The target is a bacterial acetyltransferase, or possibly one domain of it.

Target sequence: MADIKQGDHKFYTGEDENNPETVITYNDVSDDQIEINHTGVPSEMGGQGLGTALVEAVVNYARDNGKKVSATCPFAAKVIEKHPEFQDVYKG

Starting binder: PRRRVDFRDPEVRRIIRREFRRFAEEVERRRRRRGRRRQRLSPRLVFEDFMTYIIEIKEEENPDEDFDVRELERALREMRPEFFRKYFRNFQ

All structures and outcomes here come from computational prediction, and none has been tested in the lab.

Trial 1 makes M51E and E59P in the starting binder, which is the parent until something beats it. Binder Met51 has no steady contact, and Glu59 only grazes target Gly46 and Gly47. Predicted affinity falls sharply, and no reliable pose emerges. Proline is the likely culprit, since it lacks the backbone NH that helix 2 needs.

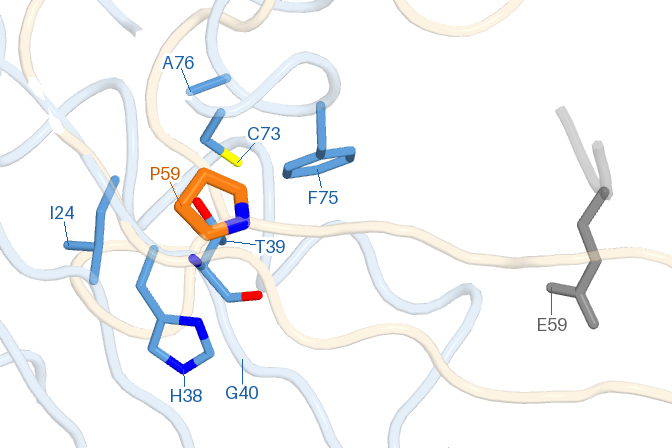
E59P laid onto the parent's pose near target His38, Thr39 and Phe75, with the old side chain gray, the new one orange and target residues blue. Dashes in these pictures mark polar contacts in a single prediction; some don't hold up in repeat predictions, and the text doesn't count them.

Trial 2 combines E26D, V27E and R33G in helix 1. Binder Glu26 and Val27 rest against target Pro74, while Arg33 brushes target Gly92. The variant is predicted to bind far more weakly, and its placement is uncertain. A charge against the nonpolar proline ring could be costly, and glycine may loosen the helix.

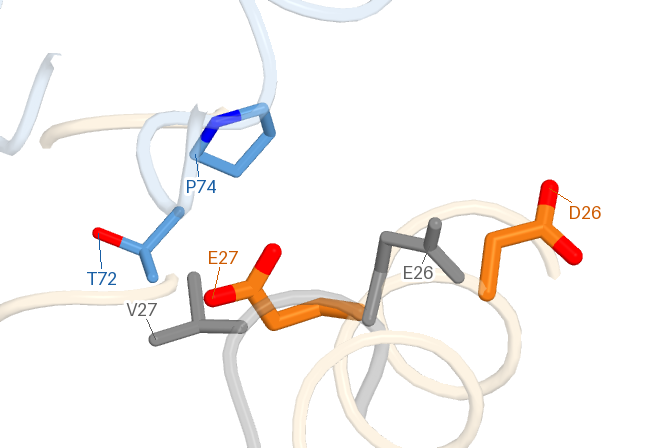
V27E and E26D beside target Thr72 and Pro74.

Trial 3 tests R30K and E56Q. Binder Arg30 hydrogen-bonds to the target's Ala71 backbone and Tyr90, packs against Thr72 and forms a salt bridge with Glu81. Binder Glu56 lies against target Gly46 and Phe75. The pair is predicted to impair binding, leaving no dependable pose. Both swaps look mild, but lysine may lack arginine's reach and spread of donors, and glutamine gives up a charge.

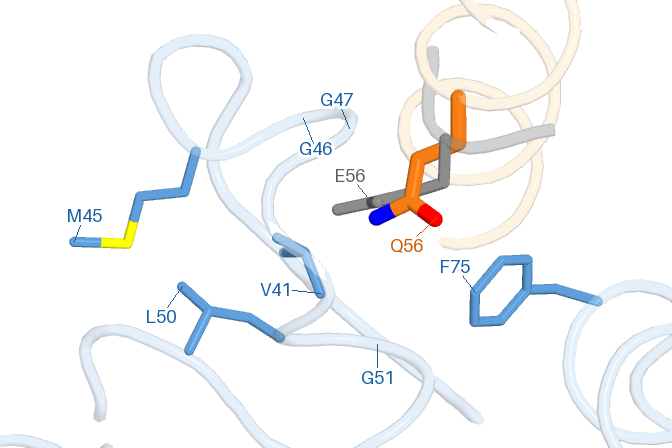
E56Q among target Val41, Gly46, Gly47, Gly51 and Phe75.

Trial 4 brings R34N, E59G and E61Q. Binder Arg34 skims target Glu35 and Ser70, Glu59 skims target Gly46 and Gly47, and Glu61 pairs with target Lys78. Predicted affinity is essentially unchanged, so the parent stays. Asn34 hydrogen-bonds to target Glu35, Gly59 has no steady partner, and Gln61 hardly reaches target Lys78. These positions may matter little here, or the gain and loss may cancel.

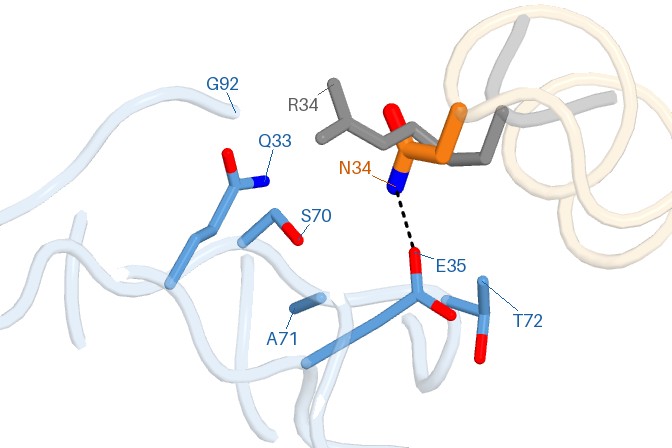
R34N near target Glu35, Ser70, Ala71 and Thr72.

In trial 5, L45S and E48K alter helix 2, where binder Leu45 leans on target His38 and Glu48 grazes His38 and Thr39. Predicted affinity drops steeply, with no trustworthy pose. Serine probably covers too little of the histidine ring, though the charge reversal could also contribute.

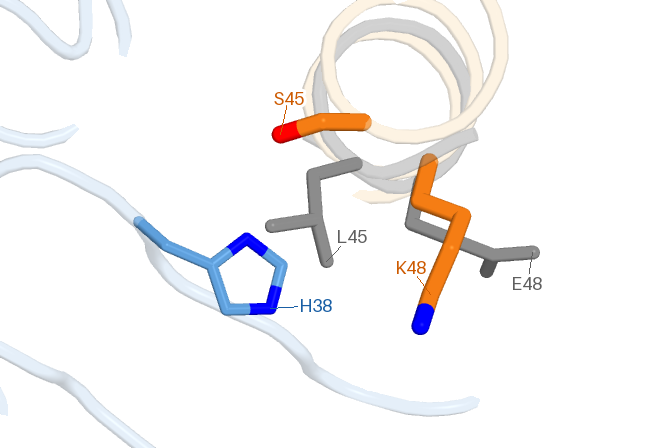
E48K and L45S beside target His38.

Trial 6 makes M51E, Y53F and V69A. Binder Met51 has no regular partner, Tyr53 packs against target Phe75, and Val69 in helix 3 meets target Ser43. This variant is predicted to bind more tightly and becomes the parent. Glu51 now hydrogen-bonds to both the backbone and side chain of target Ser43, while Phe53 and Ala69 keep the old packing. Binder Glu56 trades contact with target Gly46 for a hydrogen bond to the Gly51 backbone, and binder Glu73 lets go of Ser43. The new loop bonds plausibly help, although no mutation is isolated. M51E's presence here also points to proline as the trouble in trial 1.

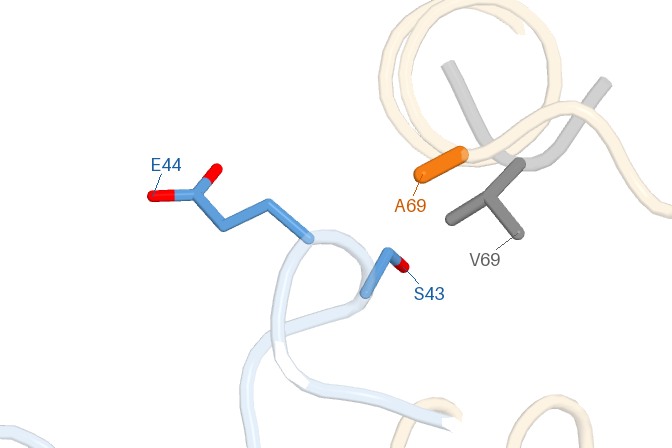
V69A next to target Ser43 and Glu44.

Trial 7 tries R33T, E56V and A69L. Binder Arg33 brushes target Gly92, Glu56 hydrogen-bonds to the target's Gly47 and Gly51 backbone and touches Phe75, and Ala69 sits on target Ser43. Predicted affinity falls. Thr33 makes no steady contact, Val56 keeps only Phe75, and Leu69 reaches Ser43 and Gly46. Binder Glu73 regains Ser43, but Glu51 loses its hydrogen bonds there. A carboxylate suits the backbone NH groups of a glycine-rich loop, so replacing it with valine likely hurts, and leucine may displace Glu51.

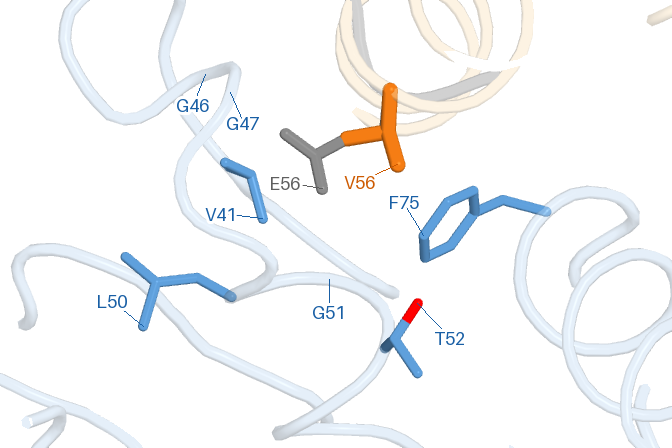
E56V with target Val41, Gly47, Gly51 and Phe75.

Trial 8 introduces E26I, R36K and T52L. Binder Glu26 touches target Pro74, and loop residue Arg36 pairs with target Glu35. Binder Thr52 hydrogen-bonds to the target's Thr39 and Val41 backbone while packing against those residues and Phe75. The set is predicted to impair binding severely, and the model cannot place the binder reliably. T52L is a natural suspect, because it removes the hydroxyl and adds bulk in what looks like a snug site.

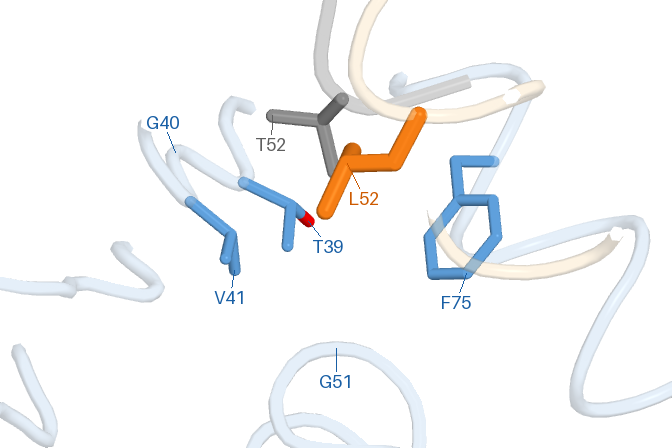
T52L among target Thr39, Val41 and Phe75.

Trial 9 pairs R30S with E48I. In the parent, binder Arg30 contacts target Thr72 and Glu81, and Glu48 lies against target His38. Much weaker binding is predicted, without a settled pose. Serine cannot replace the salt bridge to Glu81, and β-branched isoleucine may fit poorly beside the histidine.

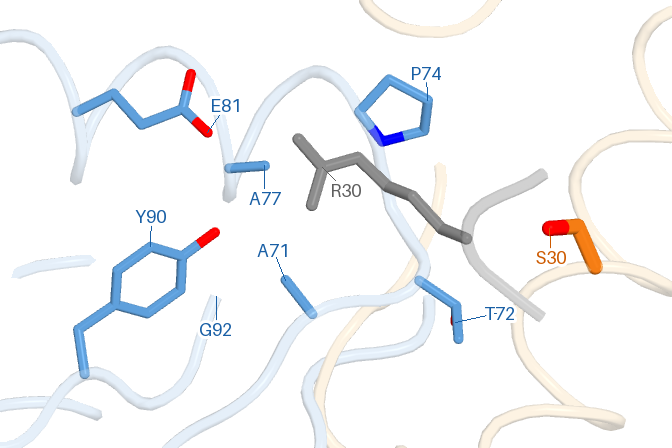
R30S laid onto the parent's pose near target Ala71, Thr72 and Glu81.

Trial 10 consists of E26D, E59I and E61Q. Binder Glu26 rests on target Pro74, Glu59 grazes target Gly47, and Glu61 forms a salt bridge with target Lys78. The mutations are predicted to impair binding. Asp26 still meets Pro74, as binder Arg30 now does, but Ile59 and Gln61 have no steady partners. Binder Glu51 also loses its hydrogen bonds to target Ser43. Since E61Q was part of the neutral trial 4, that indirect loss may matter more than the salt bridge.

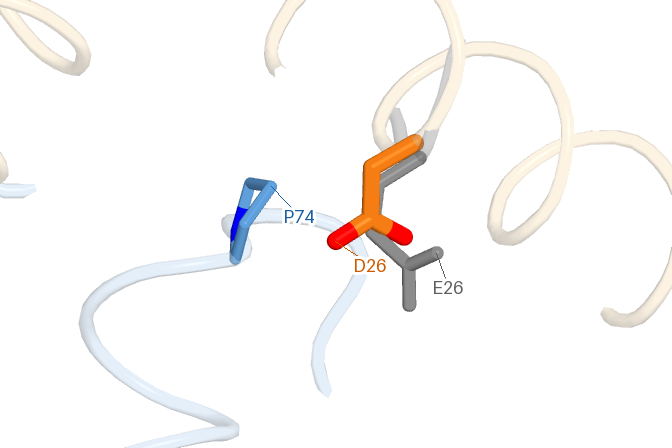
E26D against target Pro74.

Trial 11 makes R31F and L45R, at binder positions that pack against target Thr72 and His38, respectively. Predicted affinity rises, and both are carried forward. Each new side chain keeps its predecessor's partner, while binder Arg34 swaps packing against target Glu35 for a hydrogen bond to the Ala71 backbone. Phenylalanine may cover the threonine methyl better, and arginine is long enough to lie along the histidine ring, but the contacts do not show which helps.

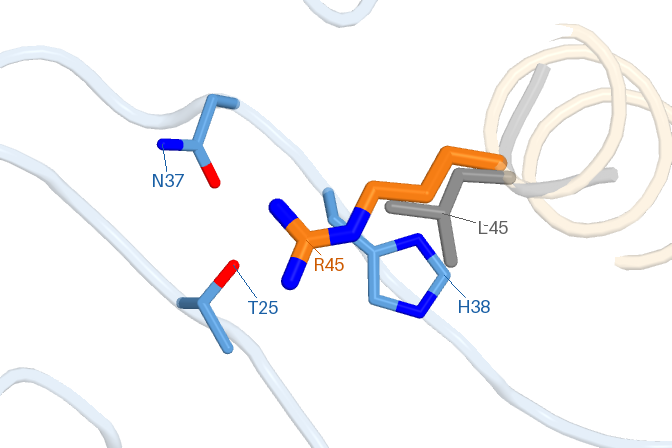
L45R near target Thr25, Asn37 and His38.

Trial 12 places P43R and E59P in helix 2, where neither binder Pro43 nor Glu59 has a steady target contact. Predicted affinity plunges, and no credible pose remains. As in trial 1, proline at 59 probably distorts the helix, which would matter even without a direct contact. Losing Pro43 at the helix's start may add to the damage.

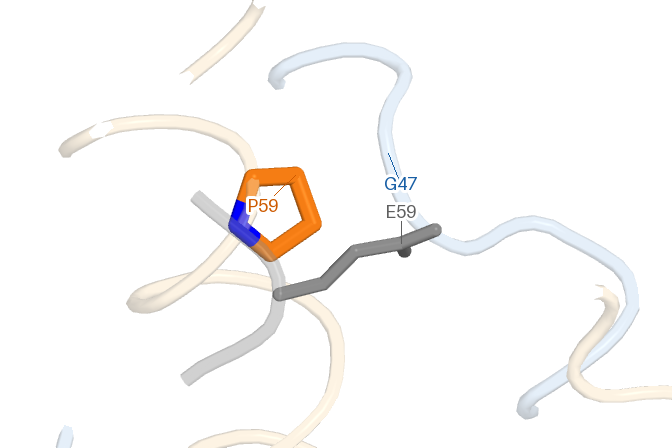
E59P near target Gly47.

Trial 13 involves R14E and E48Q. Binder Arg14 has no steady partner, and Glu48 packs against target His38. Together they are predicted to improve binding, giving a new parent. Glu14 stays out of contact, while Gln48 adds a hydrogen bond to His38. Binder Arg45 also gains a hydrogen bond to target Asn37, and Ala69 reaches target Glu44. An amide can donate or accept, which may suit histidine, though R14E could help indirectly.

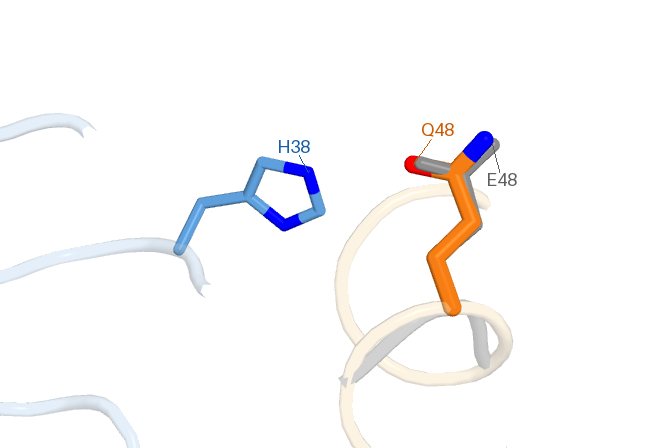
E48Q beside target His38.

Trial 14 applies R30Q and R45H. Binder Arg30 engages the target's Ala71 backbone, Thr72 and Glu81, and Arg45 engages target Asn37 and His38. The result is predicted to bind far more weakly, with its pose in doubt. Both replacements are shorter and largely uncharged, so they probably cannot maintain these contacts.

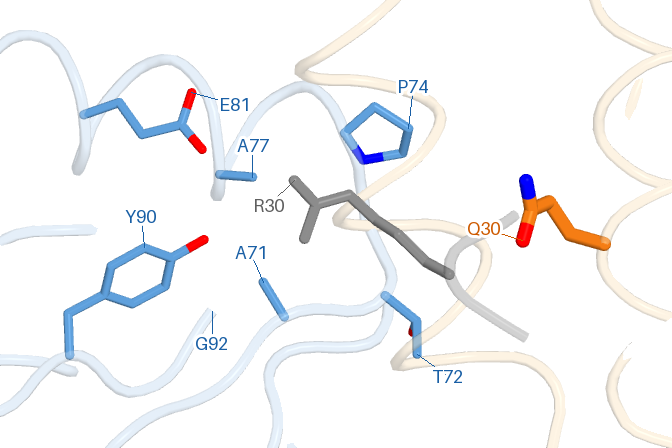
R30Q laid onto the parent's pose near target Ala71, Thr72 and Glu81.

Trial 15 couples R30L with D49S. Binder Arg30 has those same partners, while Asp49 hydrogen-bonds to target His38 and the Thr39 backbone and packs against His38 and Cys73. Predicted affinity falls a long way. Leu30 packs against target Thr72, Pro74 and Ala77 but makes no polar bonds, and Ser49 keeps the hydrogen bonds without the packing. Binder Arg33 and Arg34 find the target's C-terminal backbone, but Arg34 loses target Glu35 and Ala71, and binder Thr52 loses its bond to Thr39. The added nonpolar contact apparently cannot offset these losses.

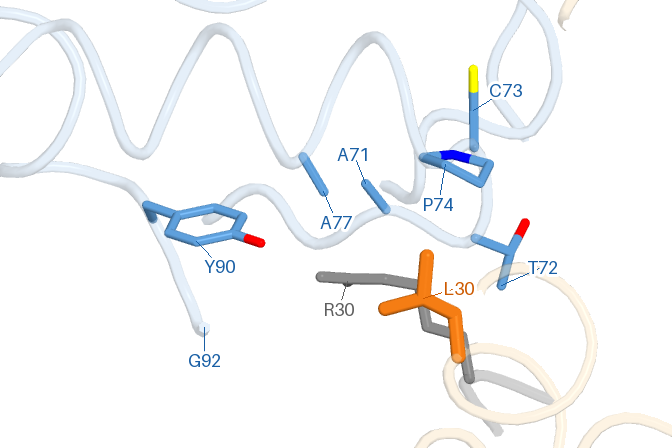
R30L among target Ala71, Thr72, Pro74 and Ala77.

Trial 16 makes F31N and D49N. Binder Phe31 covers target Thr72, and Asp49 sits among target His38, Thr39 and Cys73. This is predicted to impair binding badly, and no pose is convincing. Asparagine offers little nonpolar surface at 31, and at 49 it removes a charge that may strengthen the hydrogen bonds.

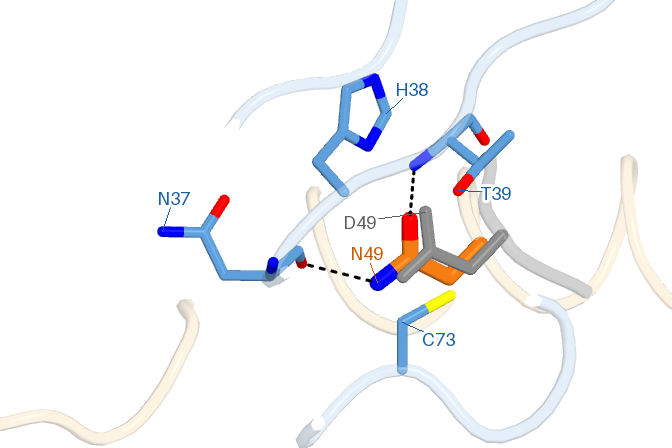
D49N with target Asn37, His38, Thr39 and Cys73.

Trial 17 tests R36L and E51Q. Binder Arg36 forms a salt bridge with target Glu35, and Glu51 packs against and hydrogen-bonds to target Ser43. Predicted affinity falls heavily, and the placement becomes unreliable. Leucine cannot pair with glutamate, and glutamine is a weaker acceptor than a carboxylate, so either could be responsible.

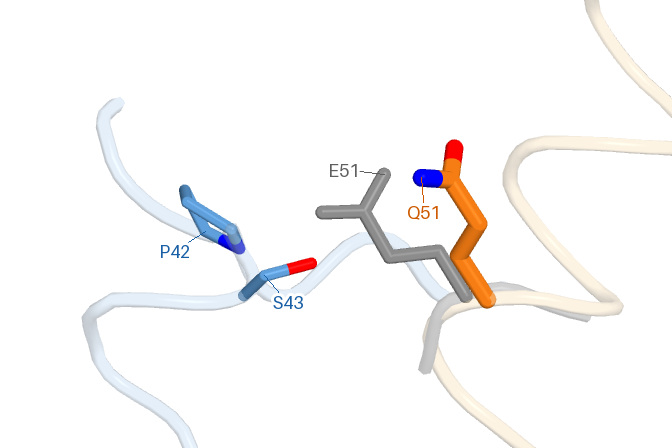
E51Q beside target Pro42 and Ser43.

Trial 18 combines R30N, R33A and E60D. Binder Arg30 holds target Ala71, Thr72 and Glu81, Arg33 grazes target Gly92, and Glu60 pairs with target Lys82. The variant is predicted to bind much more weakly and has no clear pose. Asparagine is probably too short to stand in for Arg30, and aspartate may fall short of Lys82.

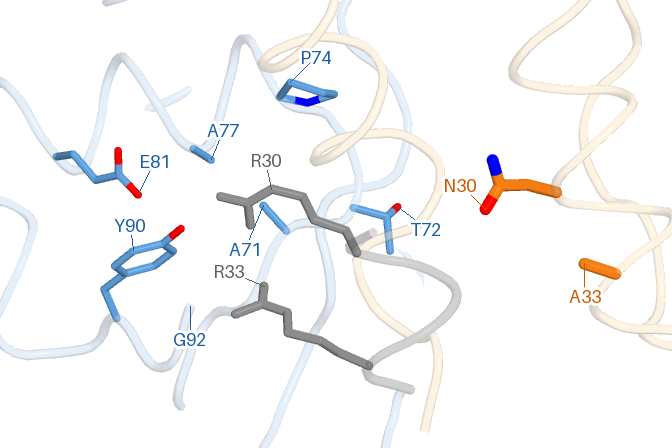
R30N and R33A laid onto the parent's pose near target Thr72, Glu81 and Gly92.

The best design is the one from trial 13, carrying R14E, R31F, L45R, E48Q, M51E, Y53F and V69A. It is predicted to bind far more tightly than the start, with a confidently modelled interface.

Final binder: PRRRVDFRDPEVREIIRREFRRFAEEVERRFRRRGRRRQRLSPRRVFQDFETFIIEIKEEENPDEDFDARELERALREMRPEFFRKYFRNFQ

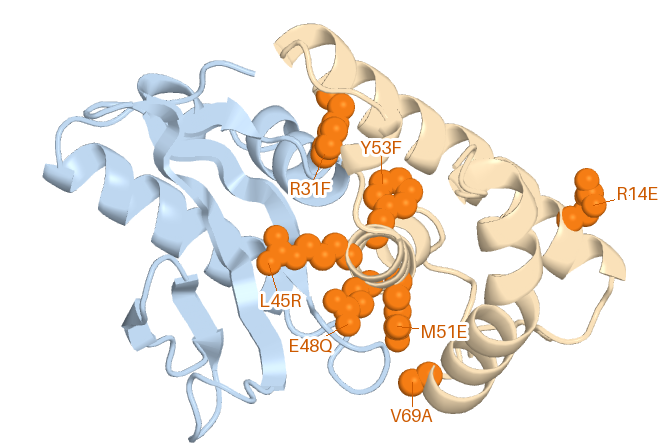
The final complex, with the target pale blue, the binder pale orange and side chains that differ from the start as orange spheres.

The predictions favor an intact binder helix 2 with polar side chains along the target's strand and glycine-rich loop. That means a long Arg45, an amide at Gln48 and a carboxylate at Asp49 around target His38, and a small hydroxyl-bearing Thr52 at the Thr39 and Val41 backbone. Binder Glu51 and Glu56 supply acceptors for target Ser43, Gly47 and Gly51, with a small Ala69 alongside.

Target Pro74 and Phe75 favor packing, supplied by binder Phe23, Glu26, Val27, Phe53 and Ile57, while binder Phe31 covers target Thr72. Binder Arg30 pairs with target Glu81, Arg34 and Arg36 with Glu35, and Glu60 with Lys82. Every variant replacing Arg30 is predicted to bind more weakly, though each carries other mutations too.

On that same grouped evidence, the predictions argue against proline within helix 2, a charge at binder position 27, a bulky nonpolar residue at 52, and neutralizing the binder's carboxylates at 49, 51 or 56.